Engineer: The target is a bacterial cytidine deaminase: MSLDELKAAAVAMLDRAYCPYSHFPVGAAVECTDGTVFTGCNIENAVYPVGTCAERTAMGKAISEGHRDFVRIVIAGRSEDYCYPCGMCRQFMKEFAPEMQVICLNGKGEAKELTLRELLPYGFDSTFLPGEQ
The starting binder is a nanobody, numbered sequentially along its chain: QVQLVESGGGLVQAGGSLRLSCAASGSTDLINLMGWYRQAPGKQRDFLAVITKSGTTIYADSVKGRFTISRDNAKNTAYLQMNSLKVEDTAVYYCAAMILEPPVRKYWGQGTQVTVSS

The two are predicted to dock like this:
Amino acid sequence: MSLDELKAAAVAMLDRAYCPYSHFPVGAAVECTDGTVFTGCNIENAVYPVGTCAERTAMGKAISEGHRDFVRIVIAGRSEDYCYPCGMCRQFMKEFAPEMQVICLNGKGEAKELTLRELLPYGFDSTFLPGEQ
Amino acid sequence: QVQLVESGGGLVQAGGSLRLSCAASGSTDLINLMGWYRQAPGKQRDFLAVITKSGTTIYADSVKGRFTISRDNAKNTAYLQMNSLKVEDTAVYYCAAMILEPPVRKYWGQGTQVTVSS
Repeated sequence: MSLDELKAAAVAMLDRAYCPYSHFPVGAAVECTDGTVFTGCNIENAVYPVGTCAERTAMGKAISEGHRDFVRIVIAGRSEDYCYPCGMCRQFMKEFAPEMQVICLNGKGEAKELTLRELLPYGFDSTFLPGEQ
Repeated sequence: QVQLVESGGGLVQAGGSLRLSCAASGSTDLINLMGWYRQAPGKQRDFLAVITKSGTTIYADSVKGRFTISRDNAKNTAYLQMNSLKVEDTAVYYCAAMILEPPVRKYWGQGTQVTVSS
């Protein structure tokens, strides 16, 4: 799947977002190492911490279908600035794909291409847990 | 299942215009994206344009400003308006449709030949 196709898939998911509280739809498309693609949208809750972001929705589908190896993710929003993942989503992505390319779109469809390392420098991982080697 | 049929290809002089159509049938309610691609002899199939159900479009840089994708959801049909055609645009043009249900699935048409003469 080309980058332009991934962008379109992420943008299409904006129409499916459940965001009655923020009115801030987000869409995501994640590509696995075998080329398989999964999409997601944000799902808000009146208790905001209960909500699920577009990135976790897309990756959650992939993991539930047996795909845990990811190469890149496109994140789309409608705001003027690029749609960066929140800190919780950056930590979630690091668990599975510390080298992931993260492509953030703005409302004009312009892309900012980042790495997860750039987005979460010095991130916590299992190497800090007792018993890990 | 989704079936796609392209039409509108043919021979045109450089500088001319063509309008391609792609009619979808089958499980058309599931289609999220419709797009156009092309393949010149001996080359890989290249992305040109894609349109969402809500009308959002993305174009390849090589055709931006010359090609316009549009879509009639009631007819389940996508269109590619190609202007200012060049000899380099000679290719087989393919329609594609994507269903974004997990995982994403893509369906192809059989293609229509576009030949641009100098």
Where does it sit?

Analyst: Mainly on the target's first helix, where Ala8, Ala9, Val11 and Ala12 form a nonpolar patch, with Asp4 and Glu5 at one end and Asp15 and Arg16 at the other. The binder's CDR3 also follows the target strand from Thr36 to Thr39. All structures and binding effects here are computed, not measured in a laboratory.

Engineer: The first mutant has T56N and I58V. Binder Thr56 rests on target Val11, and Ile58 on target Asp4, Lys7 and Ala8. What happens?

Analyst: Predicted binding is essentially unchanged, so the start remains the incumbent. Asn56 keeps its contact, while the shorter Val58 loses target Lys7. Binder Glu101's salt bridge to target Arg16 also goes, suggesting neither contact is essential.

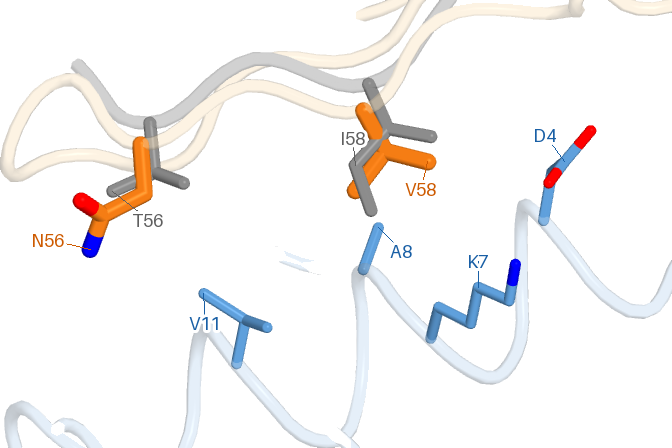
T56N and I58V, with old side chains gray and new ones orange, beside target Asp4, Lys7, Ala8 and Val11 in blue. Each close-up shows one of several predicted models, with close polar atoms joined by dashes; the description keeps to bonds found in a majority of the models.

Engineer: And L100I with E101P? Binder Leu100 touches target Ala9 and makes a backbone hydrogen bond to target Thr39; Glu101 pairs with target Arg16.

Analyst: The predicted effect is negative. Ile100 touches both partners but lacks the hydrogen bond, and Pro101 makes no lasting contact. A beta-branched residue beside proline may restrict the loop.

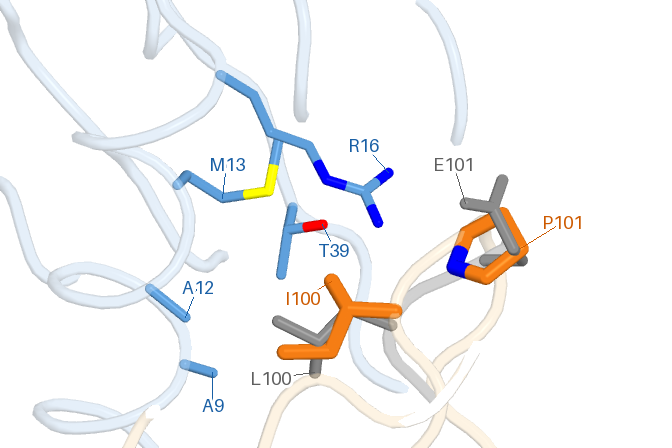
L100I and E101P near target Ala9, Arg16 and Thr39.

Engineer: What about P103I and V104I? Binder Pro103 lies against target Thr36 and Phe38; Val104 touches target Val37, their backbones hydrogen-bonded.

Analyst: The predicted effect is neutral. Ile103 only grazes the strand, and Ile104 touches target Met1 and Val37 without the bond. The loop also loses its bond to target Thr39, but binder Glu101 trades target Arg16 for Thr39 and Lys61, perhaps compensating.

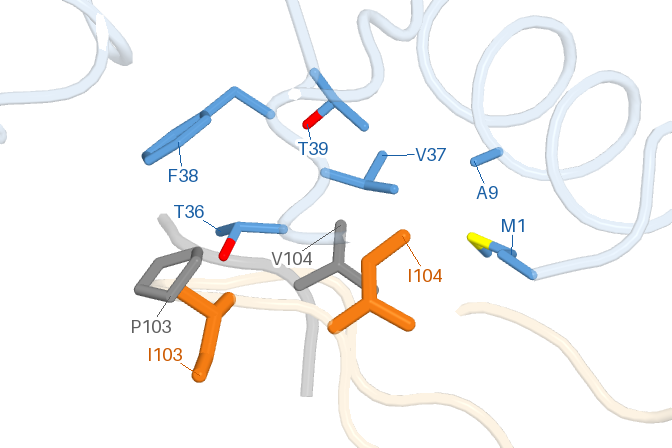
P103I and V104I with target Met1, Thr36, Val37 and Phe38.

Engineer: V104T and K106N change that same valine and binder Lys106, which forms a salt bridge with target Glu5.

Analyst: They are predicted to diminish binding. Thr104 touches target Val37 without the backbone bond, and Asn106 hardly reaches Glu5. The previous mutant tolerated losing that bond, so the missing charge pair is the likelier cause.

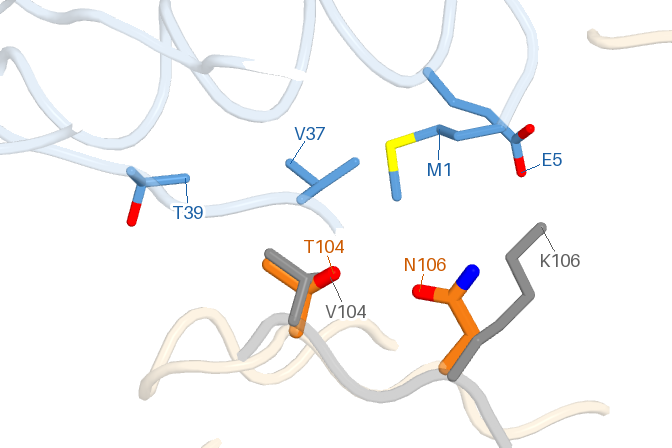
V104T and K106N beside target Glu5 and Val37.

Engineer: How do L33K and L100M fare? Binder Leu33 covers target Ala8 and Ala9, sharing the latter with Leu100.

Analyst: The predicted effect is strongly negative, and the binder has no reliable placement. Burying a charge against alanines could be responsible, though the mutations cannot be separated.

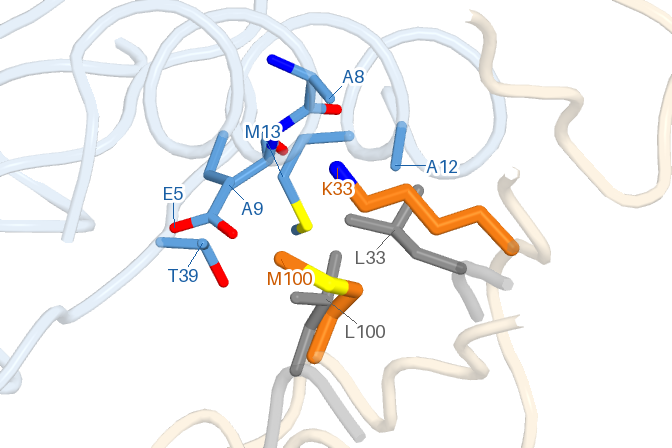
L33K and L100M with target Ala8, Ala9 and Thr39.

Engineer: Suppose that leucine over the alanines changes through L33Q, alongside T52A. Binder Thr52 touches target Ala12.

Analyst: This is predicted to diminish binding greatly. Gln33 hydrogen-bonds to target Ala8's backbone and touches Ala8 and Ala12, leaving Ala9; binder Ala52 just brushes target Asp15. The new bond probably cannot repay the lost nonpolar packing.

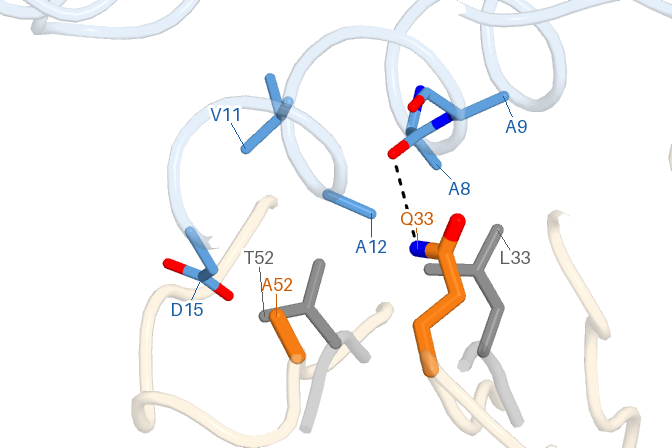
L33Q and T52A near target Ala8, Ala9, Ala12 and Asp15.

Engineer: And L33F with P103M, where the old residues cover target Ala8 and Ala9, and Thr36 and Phe38, respectively?

Analyst: Predicted binding holds level, so the start is still the incumbent. Both replacements keep those partners, suggesting that another hydrophobic side chain can serve at either position.

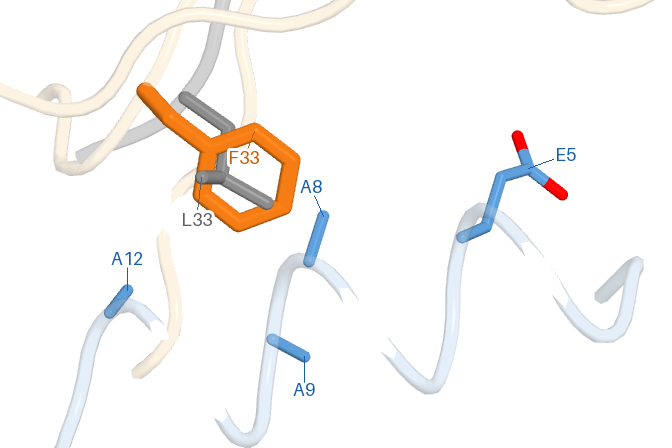
L33F beside target Ala8 and Ala9.

Engineer: T52D and T56V replace the binder threonines on target Ala12 and Val11. What follows?

Analyst: The pair is predicted to boost binding, and this mutant becomes the incumbent. Asp52 only skims target Val11 and Ala12, Val56 rests on Val11, and binder Glu101 loses its salt bridge. Valine may suit its nonpolar partner better, but the contacts do not clearly explain the gain.

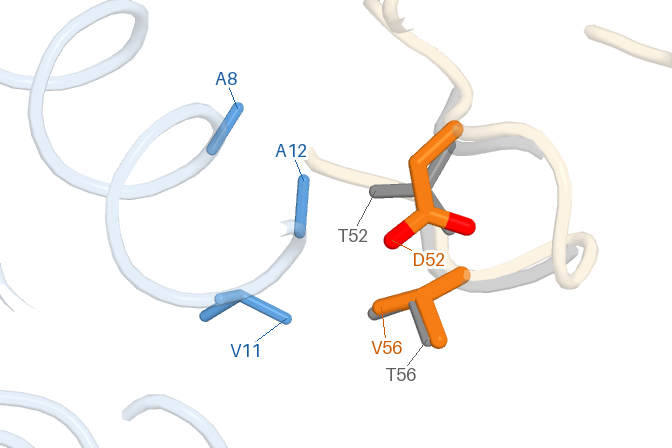
T52D and T56V near target Val11 and Ala12.

Engineer: Then V56L and K106H, at the binder's contact with target Val11 and its salt bridge to target Glu5?

Analyst: Here the predicted effect is sharply negative. Leu56 keeps its partner, but His106 offers only a hydrogen bond. Binder Leu33 loses target Ala9, and binder Met98 loses target Met1. Mostly uncharged histidine probably replaces lysine poorly, though leucine's bulk may contribute.

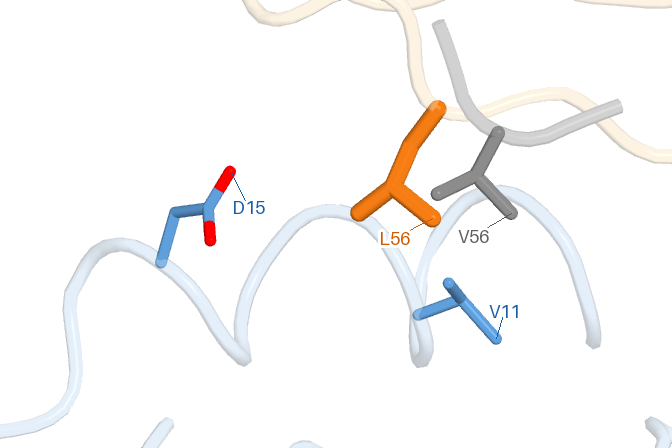
V56L beside target Val11 and Asp15.

Engineer: What of L33T and P102E? Binder Leu33 covers the two target alanines, and Pro102 meets target Phe38 and Lys61.

Analyst: They are predicted to diminish binding severely, leaving no trustworthy pose. A polar residue at 33 is again suspect, but removing proline could also loosen CDR3.

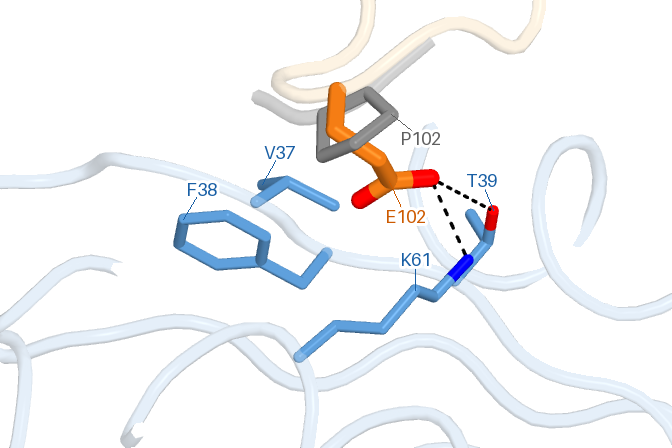
P102E with target Phe38 and Lys61.

Engineer: Consider M98L and E101G. Binder Met98 touches target Met1 and Glu5, while Glu101 now has no stable partner.

Analyst: The predicted effect is positive, and both mutations join the incumbent. Leu98 touches the same residues only lightly, Gly101 has no steady contact, and binder Pro102 loses target Lys61. The contacts do not explain this; glycine might let the loop relax.

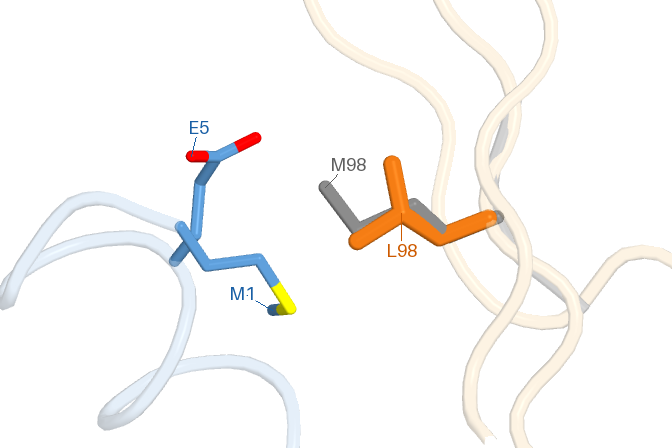
M98L beside target Met1 and Glu5.

Engineer: How about N32H and L100M? Binder Asn32 grazes target Arg16, and Leu100 still holds target Ala9 and Thr39.

Analyst: This mutant is predicted to diminish binding. His32 remains a glancing contact, and Met100 keeps Ala9 but loses the Thr39 backbone bond, apparently with nothing in return.

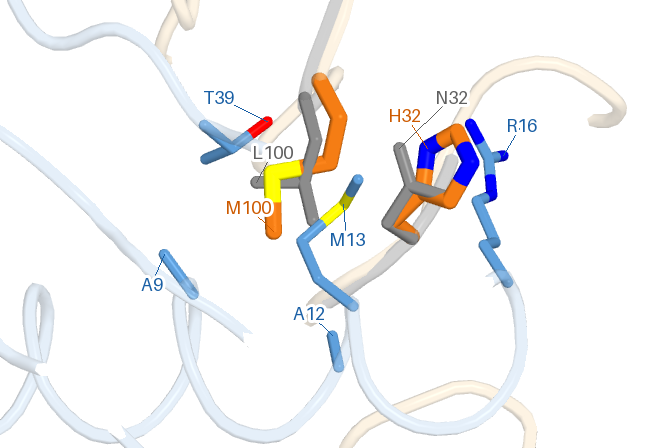
N32H and L100M near target Ala9, Arg16 and Thr39.

Engineer: And S54Y with L98M? Binder Ser54 hydrogen-bonds to target Asp15, while Leu98 brushes target Met1 and Glu5.

Analyst: Their predicted effect is negative. Tyr54 leans on Asp15 without the bond, Met98 touches Glu5, and binder Lys53 comes near target Arg16. The lost bond or those like charges may be the cost, as may restoring methionine.

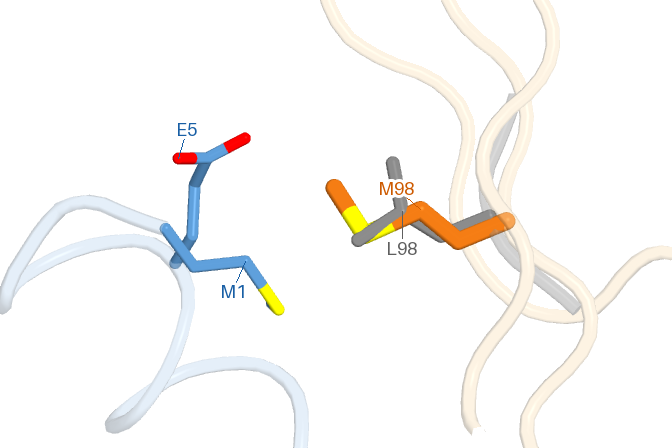
L98M beside target Met1 and Glu5.

Engineer: S54N and K106R alter the binder's hydrogen bond to target Asp15 and salt bridge to target Glu5. Does that matter?

Analyst: Predicted binding hardly moves, and the incumbent stays. Asn54 and Arg106 preserve both interactions, so the chemistry seems to matter more than the exact residue.

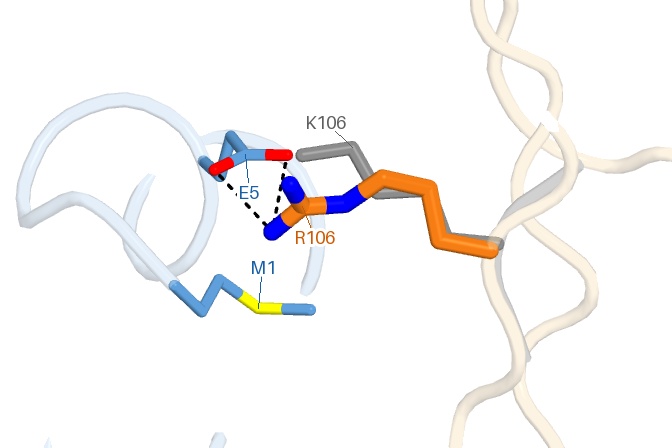
K106R with target Met1 and Glu5.

Engineer: What about L33R and I58Y? Binder Leu33 sits on target Ala8 and Ala9, and Ile58 on target Asp4, Lys7 and Ala8.

Analyst: A large negative effect is predicted, with no dependable pose. That fits the other polar replacements at 33, although tyrosine could also crowd the helix.

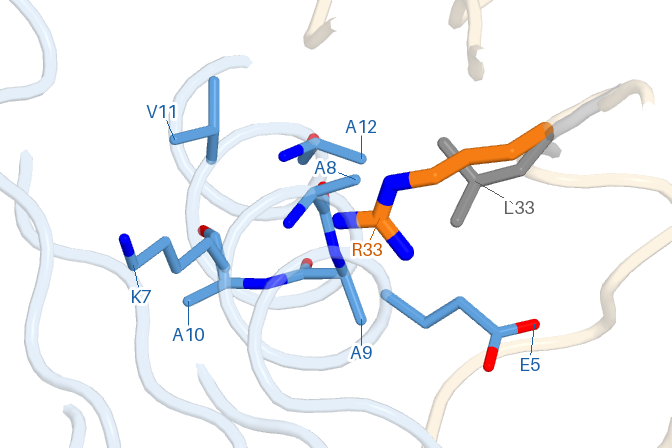
L33R, laid onto the earlier design's pose, near target Ala8 and Ala9.

Engineer: And N32D with L100F? Binder Asn32 scarcely reaches target Arg16; Leu100 touches target Ala9 and bonds to target Thr39.

Analyst: Together they are predicted to boost binding, giving a new incumbent. Asp32 forms a salt bridge with Arg16. Phe100 gives up the backbone bond but spreads across target Ala9, Ala12, Met13, Arg16 and Thr39. Binder Asp52 settles onto target Ala12, and Pro102 regains target Lys61. The charge pair and the ring spanning helix and strand plausibly both help, though neither is isolated.

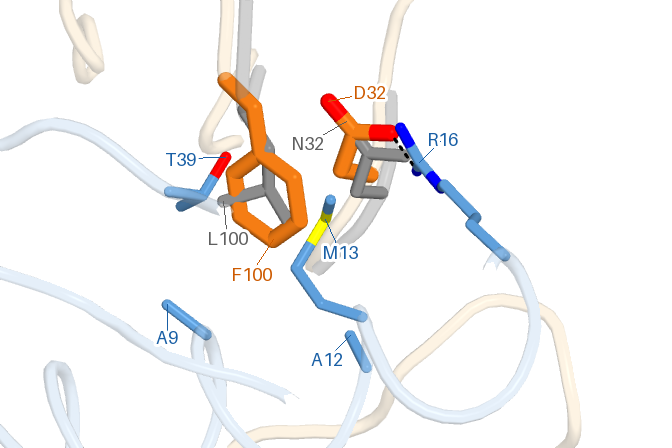
N32D and L100F with target Ala9, Ala12, Met13, Arg16 and Thr39.

Engineer: Which design is best overall?

Analyst: That one, carrying N32D, T52D, T56V, M98L, L100F and E101G. It is predicted to bind far better than the start, with a confidently modelled interface. Its sequence is: QVQLVESGGGLVQAGGSLRLSCAASGSTDLIDLMGWYRQAPGKQRDFLAVIDKSGVTIYADSVKGRFTISRDNAKNTAYLQMNSLKVEDTAVYYCAALIFGPPVRKYWGQGTQVTVSS

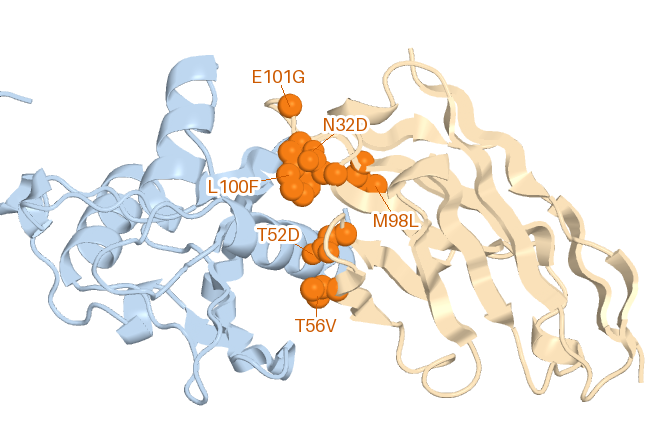
The whole final complex, target pale blue and binder pale orange, with side chains that differ from the start as orange spheres.

Engineer: So what does this target want from a binder?

Analyst: The mutations come in pairs, so individual roles are inferred. The predictions favor hydrophobic cover for the target's alanine patch: leucine or phenylalanine at binder position 33, and phenylalanine at 100. Around it they favor matched polar partners: aspartate at 32 for target Arg16, serine or asparagine at 54 for target Asp15, and lysine or arginine at 106 for target Glu5.

Binder Tyr37, Phe47 and Ile58 hold the start of the helix, while positions 102 to 104 follow the strand, with other nonpolar residues tolerated at 103 and 104. Two like-charge pairs remain as possible liabilities: binder Asp52 near target Asp15, and binder Lys53 near target Arg16.

The predictions disfavor polar or charged residues at 33, losing the positive charge at 106 or the hydrogen bond at 54, and replacements at 100 that surrender the backbone bond without much broader packing.